# Editing a nanobody against a Bacillota histidine phosphatase family protein

The nanobody covered a patch of helices and loops on its target, a histidine phosphatase family protein from Bacillota. This surface included a helix with an exposed proline and phenylalanine, a polar stretch bearing arginine and glutamine, and loops of mixed charge.

Target sequence: MKIYLIRHGETDWNRQGRFQGREDIALNENGLLQAKRCAAALSNDRFEAVITSPLVRARRTGEIIAEHLGINKLIVEEGITERDFSKVSGLTPFEREAFYASGEKDDKEPWEKLCDRMLESMYKYAKQFSKEDIIMVSHGASINSVLSVISSGKTGTGKIILKNTCINIIHFEHGKFRLGEYNLTSEEYIALKQGMNIG

Starting nanobody: QLQLVESGGGLVQAGGSLRLSCTASGSAQLMGWFRQGPGKEREFVASINYDSTYIYYVDSVKGRFTISRDNAKNTLYLQMNSLKSEDTAVYYCAAVNADETLDTLHWGKGTRVTVSS

Predicted starting complex, target first:
């Protein structure tokens, strides 16, 4: 079976470069359009369920996808919530620069804890839906942590910028995860399904 | 590898005007200006996002300075009017493409502005 791990659509804080973390920022107009395009790109595939983070940007992205695909099973999963950025949540890159320069302690969620809860959630649903593909809608830092672990550090955290509504295809075979194509735009996913080389 | 080159600094009398420019080697989501006066820490001046919908100024320059950008030229501007001696500093261009997935801040080498009384 496969997990389609998808980053939520764009928010205004994405456009500002603000870390969102646990702040419950909604999709902007472009984010809603991105979610609809993503749903259309998936329309020729079958999925048993859509699992989302509880945060509205991920939940709303998942709802749009589920509605377009006619998927009745929508599940909210706390374990795939974004990394808690604590004191740097809501800060722009320039404000974060000032924060780091001050020497003030950064209390953000440990990366290992993020990895563990993400993979635990993915194992749970991969076992529950062992013969069907599923969609999981999550966030930038949380998805990158998974890519890092399952690729043995070849990609993910510290190495790539994940696009809003990017599709990351993760195979679950013999109790193990294997990274397929990742960070696909809706257009790149369509091209992949048509048998075109995308790079 | 985003490279930033500032220009337009110089000597100007109090009450005068200068326009700073910063040319980037590629596009950036967020661009801004910082400055460092004699014996002071580097401070934020202004920032602007890619489509100019989010623009911010430090209080001391509001109404006197205007930040803008030309994305076709990858160029950032700072129009400085009603200059004061307190505005004397090296002005640095800064740029970033960042969110929770990756955070990399790039700096120019700076351009000197001297405001004489």
């Amino acid at each position: 079976m496969k997990i389609y791990l998808i980053r939520h659509g764009e928010t205004d804080w994405n456009r500002q470069g603000r870390f969102q973390g646990r702040e419950d920022i909604a999709l902007n107009e472009n984010g809603l359009l991105q979610a609809k395009r993503c749903a259309a790109a998936l329309s020729n595939d079958r999925f048993e369920a859509v699992i989302t983070s509880p945060l509205v940007r991920a939940r709303r992205t998942g709802e749009i996808i589920a509605e377009h695909l006619g998927i009745n099973k929508l599940i909210v999963e706390e374990g795939i919530t974004e990394r808690d950025f604590s004191k740097v949540s809501g800060l722009t890159p320039f404000e974060r620069e000032a924060f780091y320069a001050s020497g003030e302690k950064d209390d953000k969620e440990p990366w290992e804890k993020l990895c563990d809860r993400m993979l635990e959630s993915m194992y749970k649903y991969a076992k529950q839906f062992s013969k069907e593909d599923i969609i999981m809608v999550s966030h930038g830092a949380s998805i990158n942590s998974v890519l890092s672990v399952i690729s043995s550090g070849k990609t993910g955290t510290g190495k790539i910028i994940l696009k809003n509504t990017c599709i990351n295809i993760i195979h679950f075979e013999h109790g193990k995860f294997r990274l397929g194509e990742y960070n696909l735009t809706s257009e790149e996913y369509i091209a992949l399904k048509q048998g075109m080389n995308i790079g | 590898q985003l490279q930033l080159v500032e220009s337009g600094g110089g000597l100007v009398q109090a009450g005068g005007s200068l326009r700073l420019s910063c040319t980037a080697s590629g596009s950036a989501q967020l661009m801004g200006w910082f400055r460092q006066g004699p014996g002071k820490e580097r401070e934020f001046v202004a920032s602007i996002n890619y489509d100019s919908t989010y623009i911010y100024y430090v209080d001391s320059v509001k109404g006197r300075f205007t930040i803008s950008r030309d994305n076709a030229k990858n160029t950032l501007y700072l129009q400085m009017n009603s200059l004061k001696s307190e505005d004397t500093a090296v002005y640095y261009c800064a740029a970033v493409n960042a969110d929770e997935t990756l955070d990399t801040l790039h700096w120019g080498k700076g351009t000197r502005v001297t405001v004489s009384s």

Residues are numbered sequentially along each chain, not by an antibody scheme. All structures and effects on binding are a prediction model's presumably reasonable guesses, and none was measured. Each design was made from the template, meaning the best design up to that point.

## Around the target's Pro93 and Phe94

The first design changed binder Leu105 to Phe, and computed binding went up. Leucine had rested against target Phe94 and Glu97, whereas the ring met Pro93 and Phe94, a nonpolar pair that probably suited an aromatic partner. Among other shifts, binder Val96 gained contact with target Phe94 and binder Ala94 lost it. This design became the template.

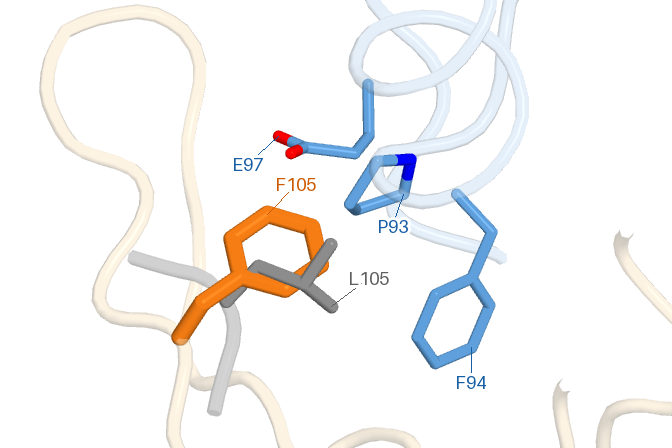
Binder Leu105 to Phe beside target Pro93, Phe94 and Glu97, with the old side chain gray, the new one orange and target residues blue. The close-ups each come from a single predicted structure, whose polar contacts are dashed; the text counts only contacts that most of the models share.

## The polar edge and charged contacts

Changing binder Tyr50 to Trp left predicted binding about the same. Neither ring held a steady contact with the target, and the template kept tyrosine.

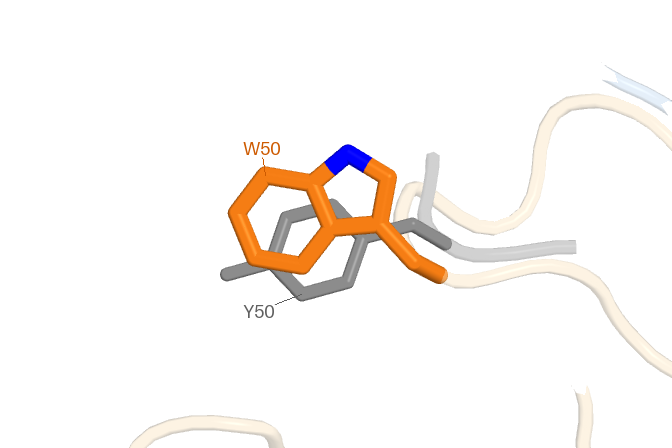
Binder Tyr50 to Trp, with no target residue close enough to draw.

With binder Asp103 changed to Glu, the modelled interface held level. Both acids formed a salt bridge with target Arg96, which apparently tolerated either length. A new backbone hydrogen bond between binder Thr101 and target Gly158 brought no evident advantage, and Asp103 stayed.

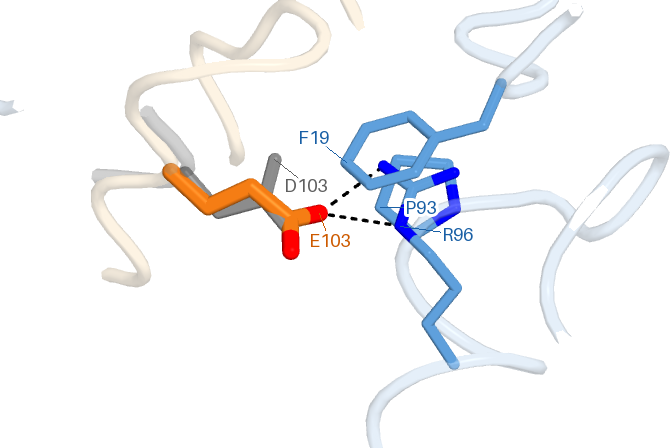
Binder Asp103 to Glu near target Phe19, Pro93 and Arg96.

A design combining binder Leu30 to Phe with Glu100 to Asp was predicted to bind better. Phe30 retained leucine's contacts with target Gln16, Pro93 and Phe94 and also reached Arg15 and Gly17. The shorter Asp100 gave up a salt bridge to target Arg7, contact with Phe19 and a hydrogen bond to the Gln20 backbone, while staying near Phe85 and the like-charged Glu82. Elsewhere, binder Arg42 paired with target Glu97. This design alone could not separate the two edits, and both entered the template.

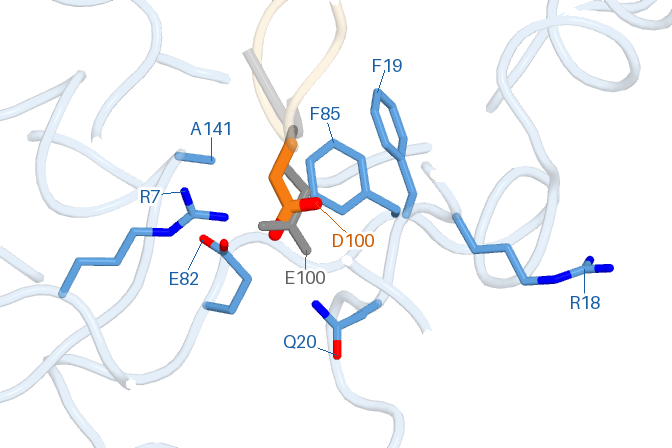
Binder Glu100 to Asp among target residues including Arg7, Phe19, Gln20, Glu82 and Phe85.

## Between the target's Phe94 helix and Arg15

When binder Gly32 was changed to Arg, computed binding went down sharply. Glycine had only grazed target Phe94, and the variant could not be placed reliably on the target. There was probably no room for a long, charged side chain there, and the edit was dropped.

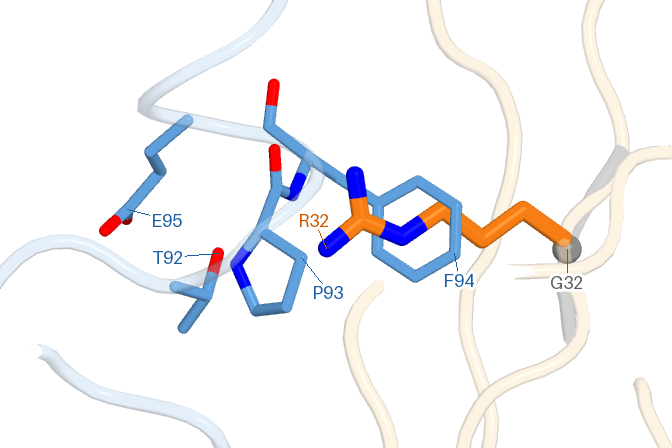
Binder Gly32 to Arg, laid onto the earlier design's pose, beside target Thr92, Pro93, Phe94 and Glu95.

Binder Asn49 to Gln together with Asp103 to Tyr was expected to give a far weaker binder. In the template, Asn49 had hydrogen-bonded to the target's Arg15 backbone and Asp103 had paired with target Arg96. The variant had no dependable bound arrangement to inspect. Tyrosine cannot supply the negative charge, but either edit could have been responsible, and neither was kept.

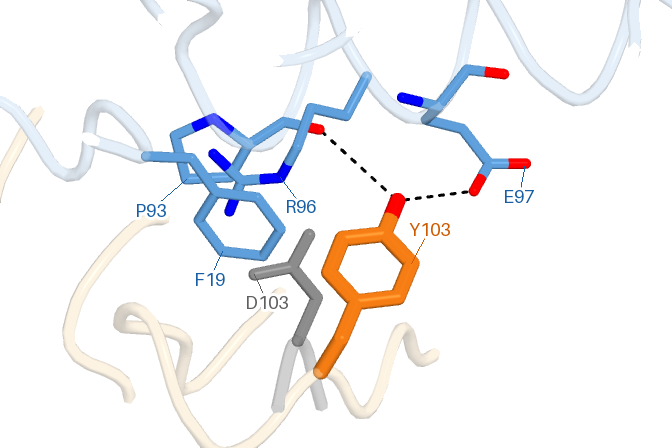
Binder Asp103 to Tyr with target Phe19, Pro93, Arg96 and Glu97.

After binder Thr53 to Tyr and Tyr54 to Leu, the modelled interface deteriorated greatly. Position 53 lost its hydrogen bond to target Arg15, and position 54 kept contact with target Gln16 but lost Arg15. Binder Asn49 also released the backbone of that arginine, and binder Arg42 lost its salt bridge. The discarded pair seemed to have dismantled a cluster of contacts around target Arg15.

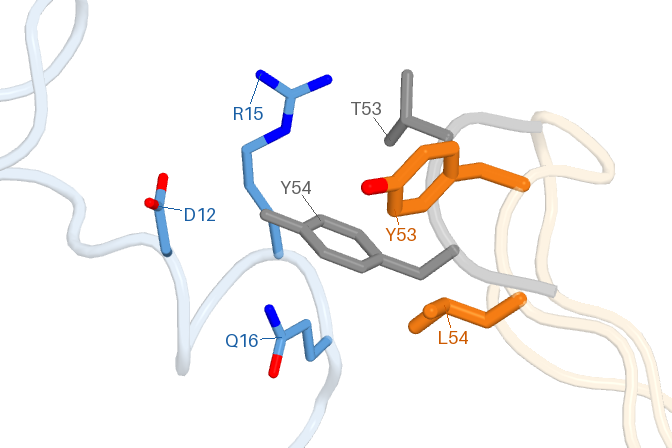
Binder Thr53 to Tyr and Tyr54 to Leu near target Asp12, Arg15 and Gln16.

The design with binder Phe30 to His and Met31 to Phe was predicted to bind worse. Histidine still met target Gln16, Pro93 and Phe94 but missed Arg15 and Gly17, while either residue at position 31 only brushed target Phe94. The smaller, more polar ring may have contributed, although it was not tested alone. The template stood.

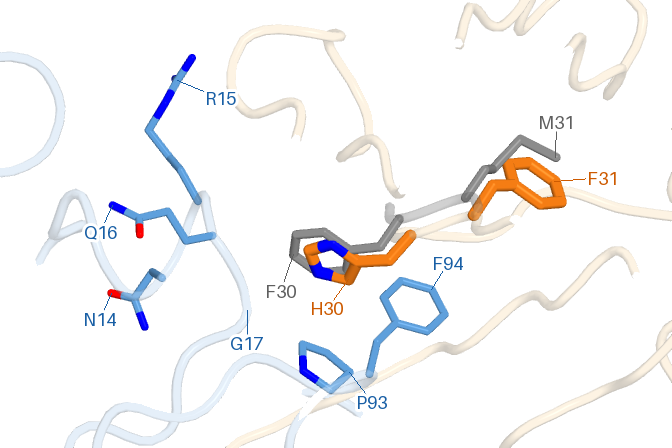
Binder Phe30 to His and Met31 to Phe beside target Asn14 through Gly17, Pro93 and Phe94.

Binder Phe30 to Asn, paired with Tyr56 to Gln, sent computed binding down. Asn30 touched only target Pro93. Gln56 lost tyrosine's hydrogen bonds to target Gln16 and Arg18, though binder Tyr54 picked one up with that arginine. Both replacements plausibly lacked reach, and both were set aside.

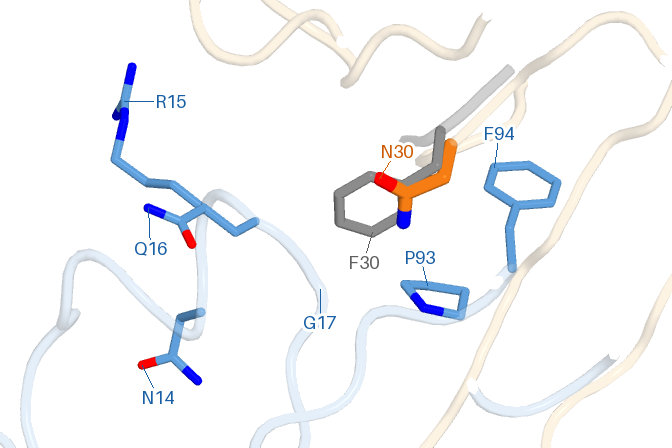
Binder Phe30 to Asn with target Asn14 through Gly17, Pro93 and Phe94.

Changing binder Tyr54 to Trp was expected to make a weaker binder. Tyrosine had lain against target Arg15 and Gln16, but tryptophan met only Gln16. The bulkier ring presumably fitted less well beside the arginine, so Tyr54 remained.

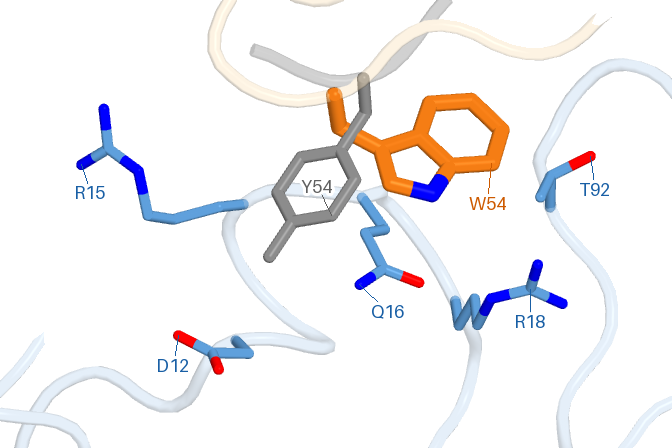
Binder Tyr54 to Trp near target Asp12, Arg15, Gln16, Arg18 and Thr92.

With binder Phe30 to Ile and Thr53 to Ser, the modelled interface deteriorated. Serine preserved the hydrogen bond to target Arg15, whereas isoleucine held target Pro93 and Phe94 but lost Arg15 through Gly17. This pointed toward position 30 without proving it the cause. Neither edit was carried forward.

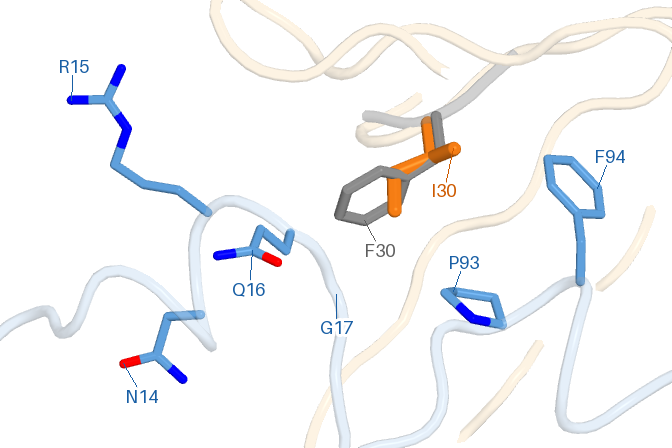
Binder Phe30 to Ile beside target Asn14 through Gly17, Pro93 and Phe94.

A design carrying binder Gly32 to Asn and Asp103 to Thr was predicted to bind far worse. Thr103 touched target Pro93 but offered Arg96 a hydrogen bond in place of a salt bridge. Asn32 found no lasting partner, and binder Phe30 and Ser47 both came away from target Phe94. Crowding at position 32, the lost charge or both could explain this, and the template was unchanged.

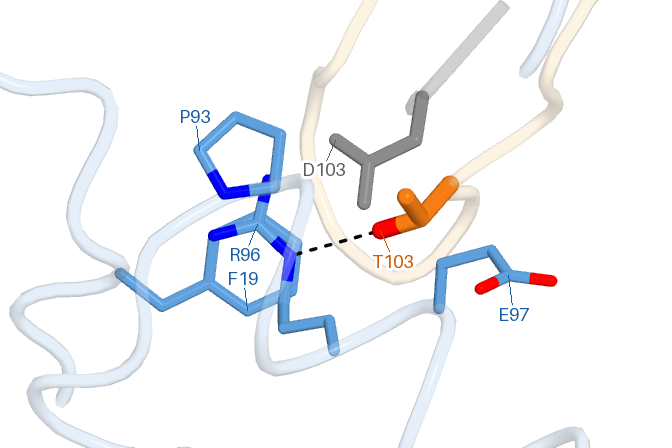
Binder Asp103 to Thr near target Phe19, Pro93, Arg96 and Glu97.

## The second and third binding loops

Binder Tyr50 to Trp was then combined with Thr101 to Ser, and computed binding went up. Unlike the tyrosine, Trp50 now leaned on target Arg15. Ser101 lost threonine's hydrogen bond to target Asn144 and only skimmed Phe19, Asn144, Thr157 and Gly158, while binder Arg42 lost its salt bridge. Trp50 alone had been neutral in an earlier template, so the gain may have depended on serine or on the changed surroundings. Both edits joined the template.

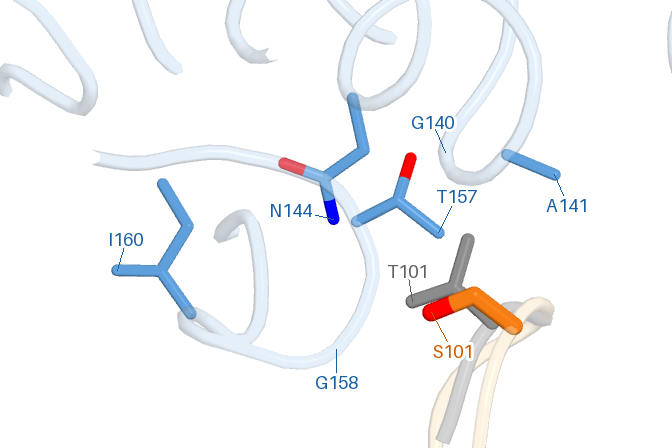
Binder Thr101 to Ser among target Gly140, Ala141, Asn144, Thr157, Gly158 and Ile160.

Binder Tyr56 to Thr with Val96 to Ile was expected to yield a weaker binder. Position 56 lost its hydrogen bond to target Gln16, and position 96 kept target Pro93 but lost Phe94. Binder Tyr54 also slipped off target Arg15. With losses on both patches, neither edit could be singled out, and both were dropped.

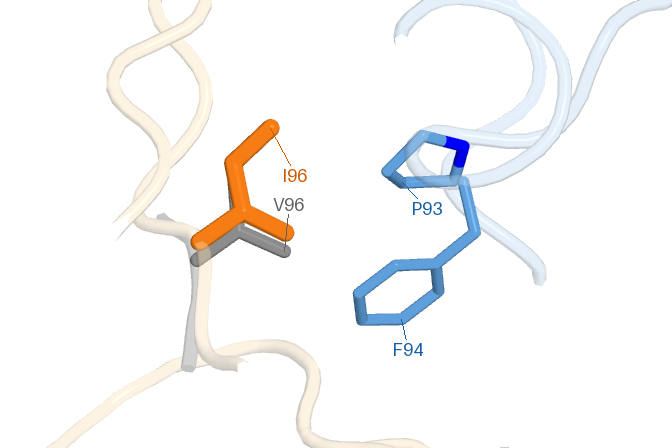
Binder Val96 to Ile beside target Pro93 and Phe94.

When binder Leu102 was changed to Gly, the modelled interface improved. Leucine's contact with target Gly158 disappeared, and glycine formed no steady one of its own. Binder Ala98 moved from target Pro93 to Gly17. Binder Asp100 gained contact with target Phe19 and a hydrogen bond to the Ala141 backbone, while losing a salt bridge to Arg7 that had reappeared in the template. Glycine's flexibility may have let the loop settle more comfortably, and the edit was kept.

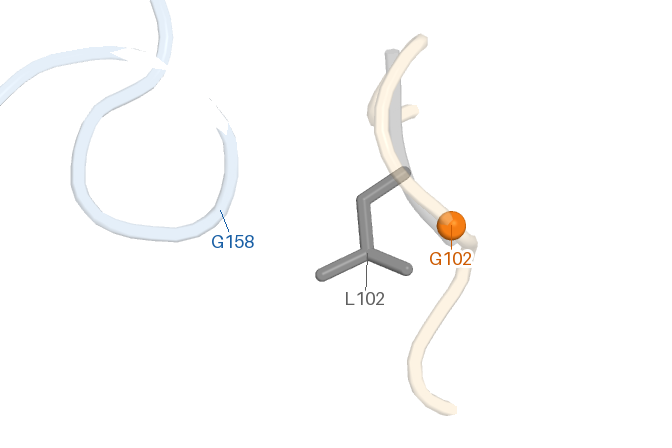
Binder Leu102 to Gly near target Gly158.

## Side chains facing the target's Arg15

Returning binder Phe30 to Leu gave a design predicted to bind far worse. Leucine held target Gln16, Pro93 and Phe94 but missed Arg15 and Gly17. Binder Trp50 also lost target Arg15, and binder Trp107 lost target Glu97. This edit isolated position 30, suggesting that the phenyl ring mattered because it spanned both patches more fully than any alternative tried. Phe30 stayed.

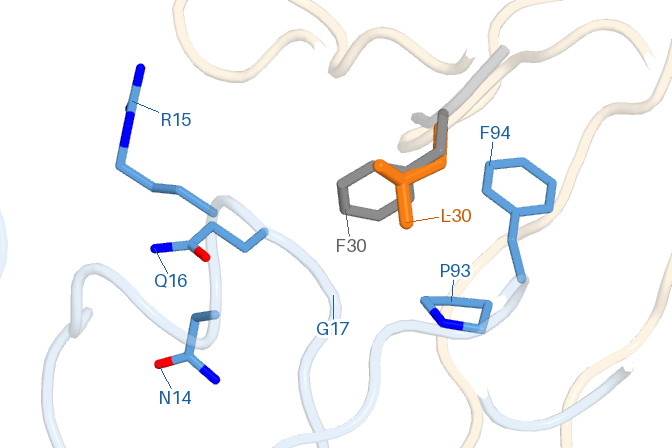
Binder Phe30 to Leu with target Asn14 through Gly17, Pro93 and Phe94.

Changing binder Trp50 to Glu left computed binding essentially unchanged. Glutamate lost the ring's contact with target Arg15 and, despite its opposite charge, formed no steady salt bridge. The tryptophan contact therefore seemed to add little, though the template retained it.

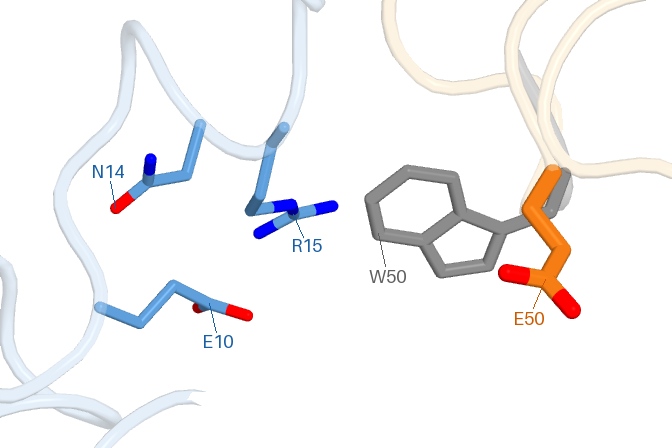
Binder Trp50 to Glu near target Glu10, Asn14 and Arg15.

## The whole interface

The best design was the template that emerged from Leu102 to Gly. It also carried Leu30 to Phe, Tyr50 to Trp, Glu100 to Asp, Thr101 to Ser and Leu105 to Phe. It was predicted to bind far better than the starting nanobody, with a confidently modelled interface.

Final nanobody: QLQLVESGGGLVQAGGSLRLSCTASGSAQFMGWFRQGPGKEREFVASINWDSTYIYYVDSVKGRFTISRDNAKNTLYLQMNSLKSEDTAVYYCAAVNADDSGDTFHWGKGTRVTVSS

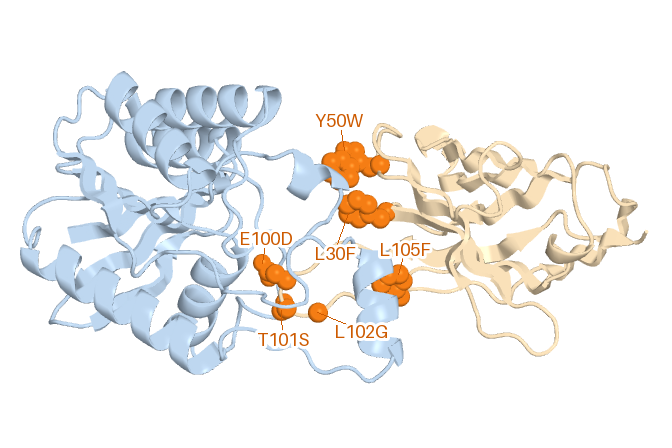
The whole final complex, with the target pale blue, the binder pale orange and side chains that differ from the start as orange spheres.

The predictions favored a largely nonpolar cover over target Pro93 and Phe94, built from binder Phe30, Phe34, Phe44, Val96 and Phe105. Phenylalanine outperformed leucine at both 30 and 105, and at 30 it also reached target Arg15 through Gly17. Around target Arg15 and Gln16, the favored designs kept the polar contacts of binder Asn49, Asp51, Thr53 and Tyr56, along with the ring of Tyr54.

In the binder's third loop, the predictions favored glycine at 102 and accepted either acid at 103 opposite target Arg96. Binder Asp100 and Ser101 were never tested alone, and position 50 tolerated quite different side chains. The clearest things to avoid were arginine in place of binder Gly32, leucine at 30 and tryptophan at 54. Paired edits also cautioned, less conclusively, against asparagine at 32, other smaller residues at 30, replacing Thr53 and Tyr54 together, shortening Tyr56 and removing the charge at 103.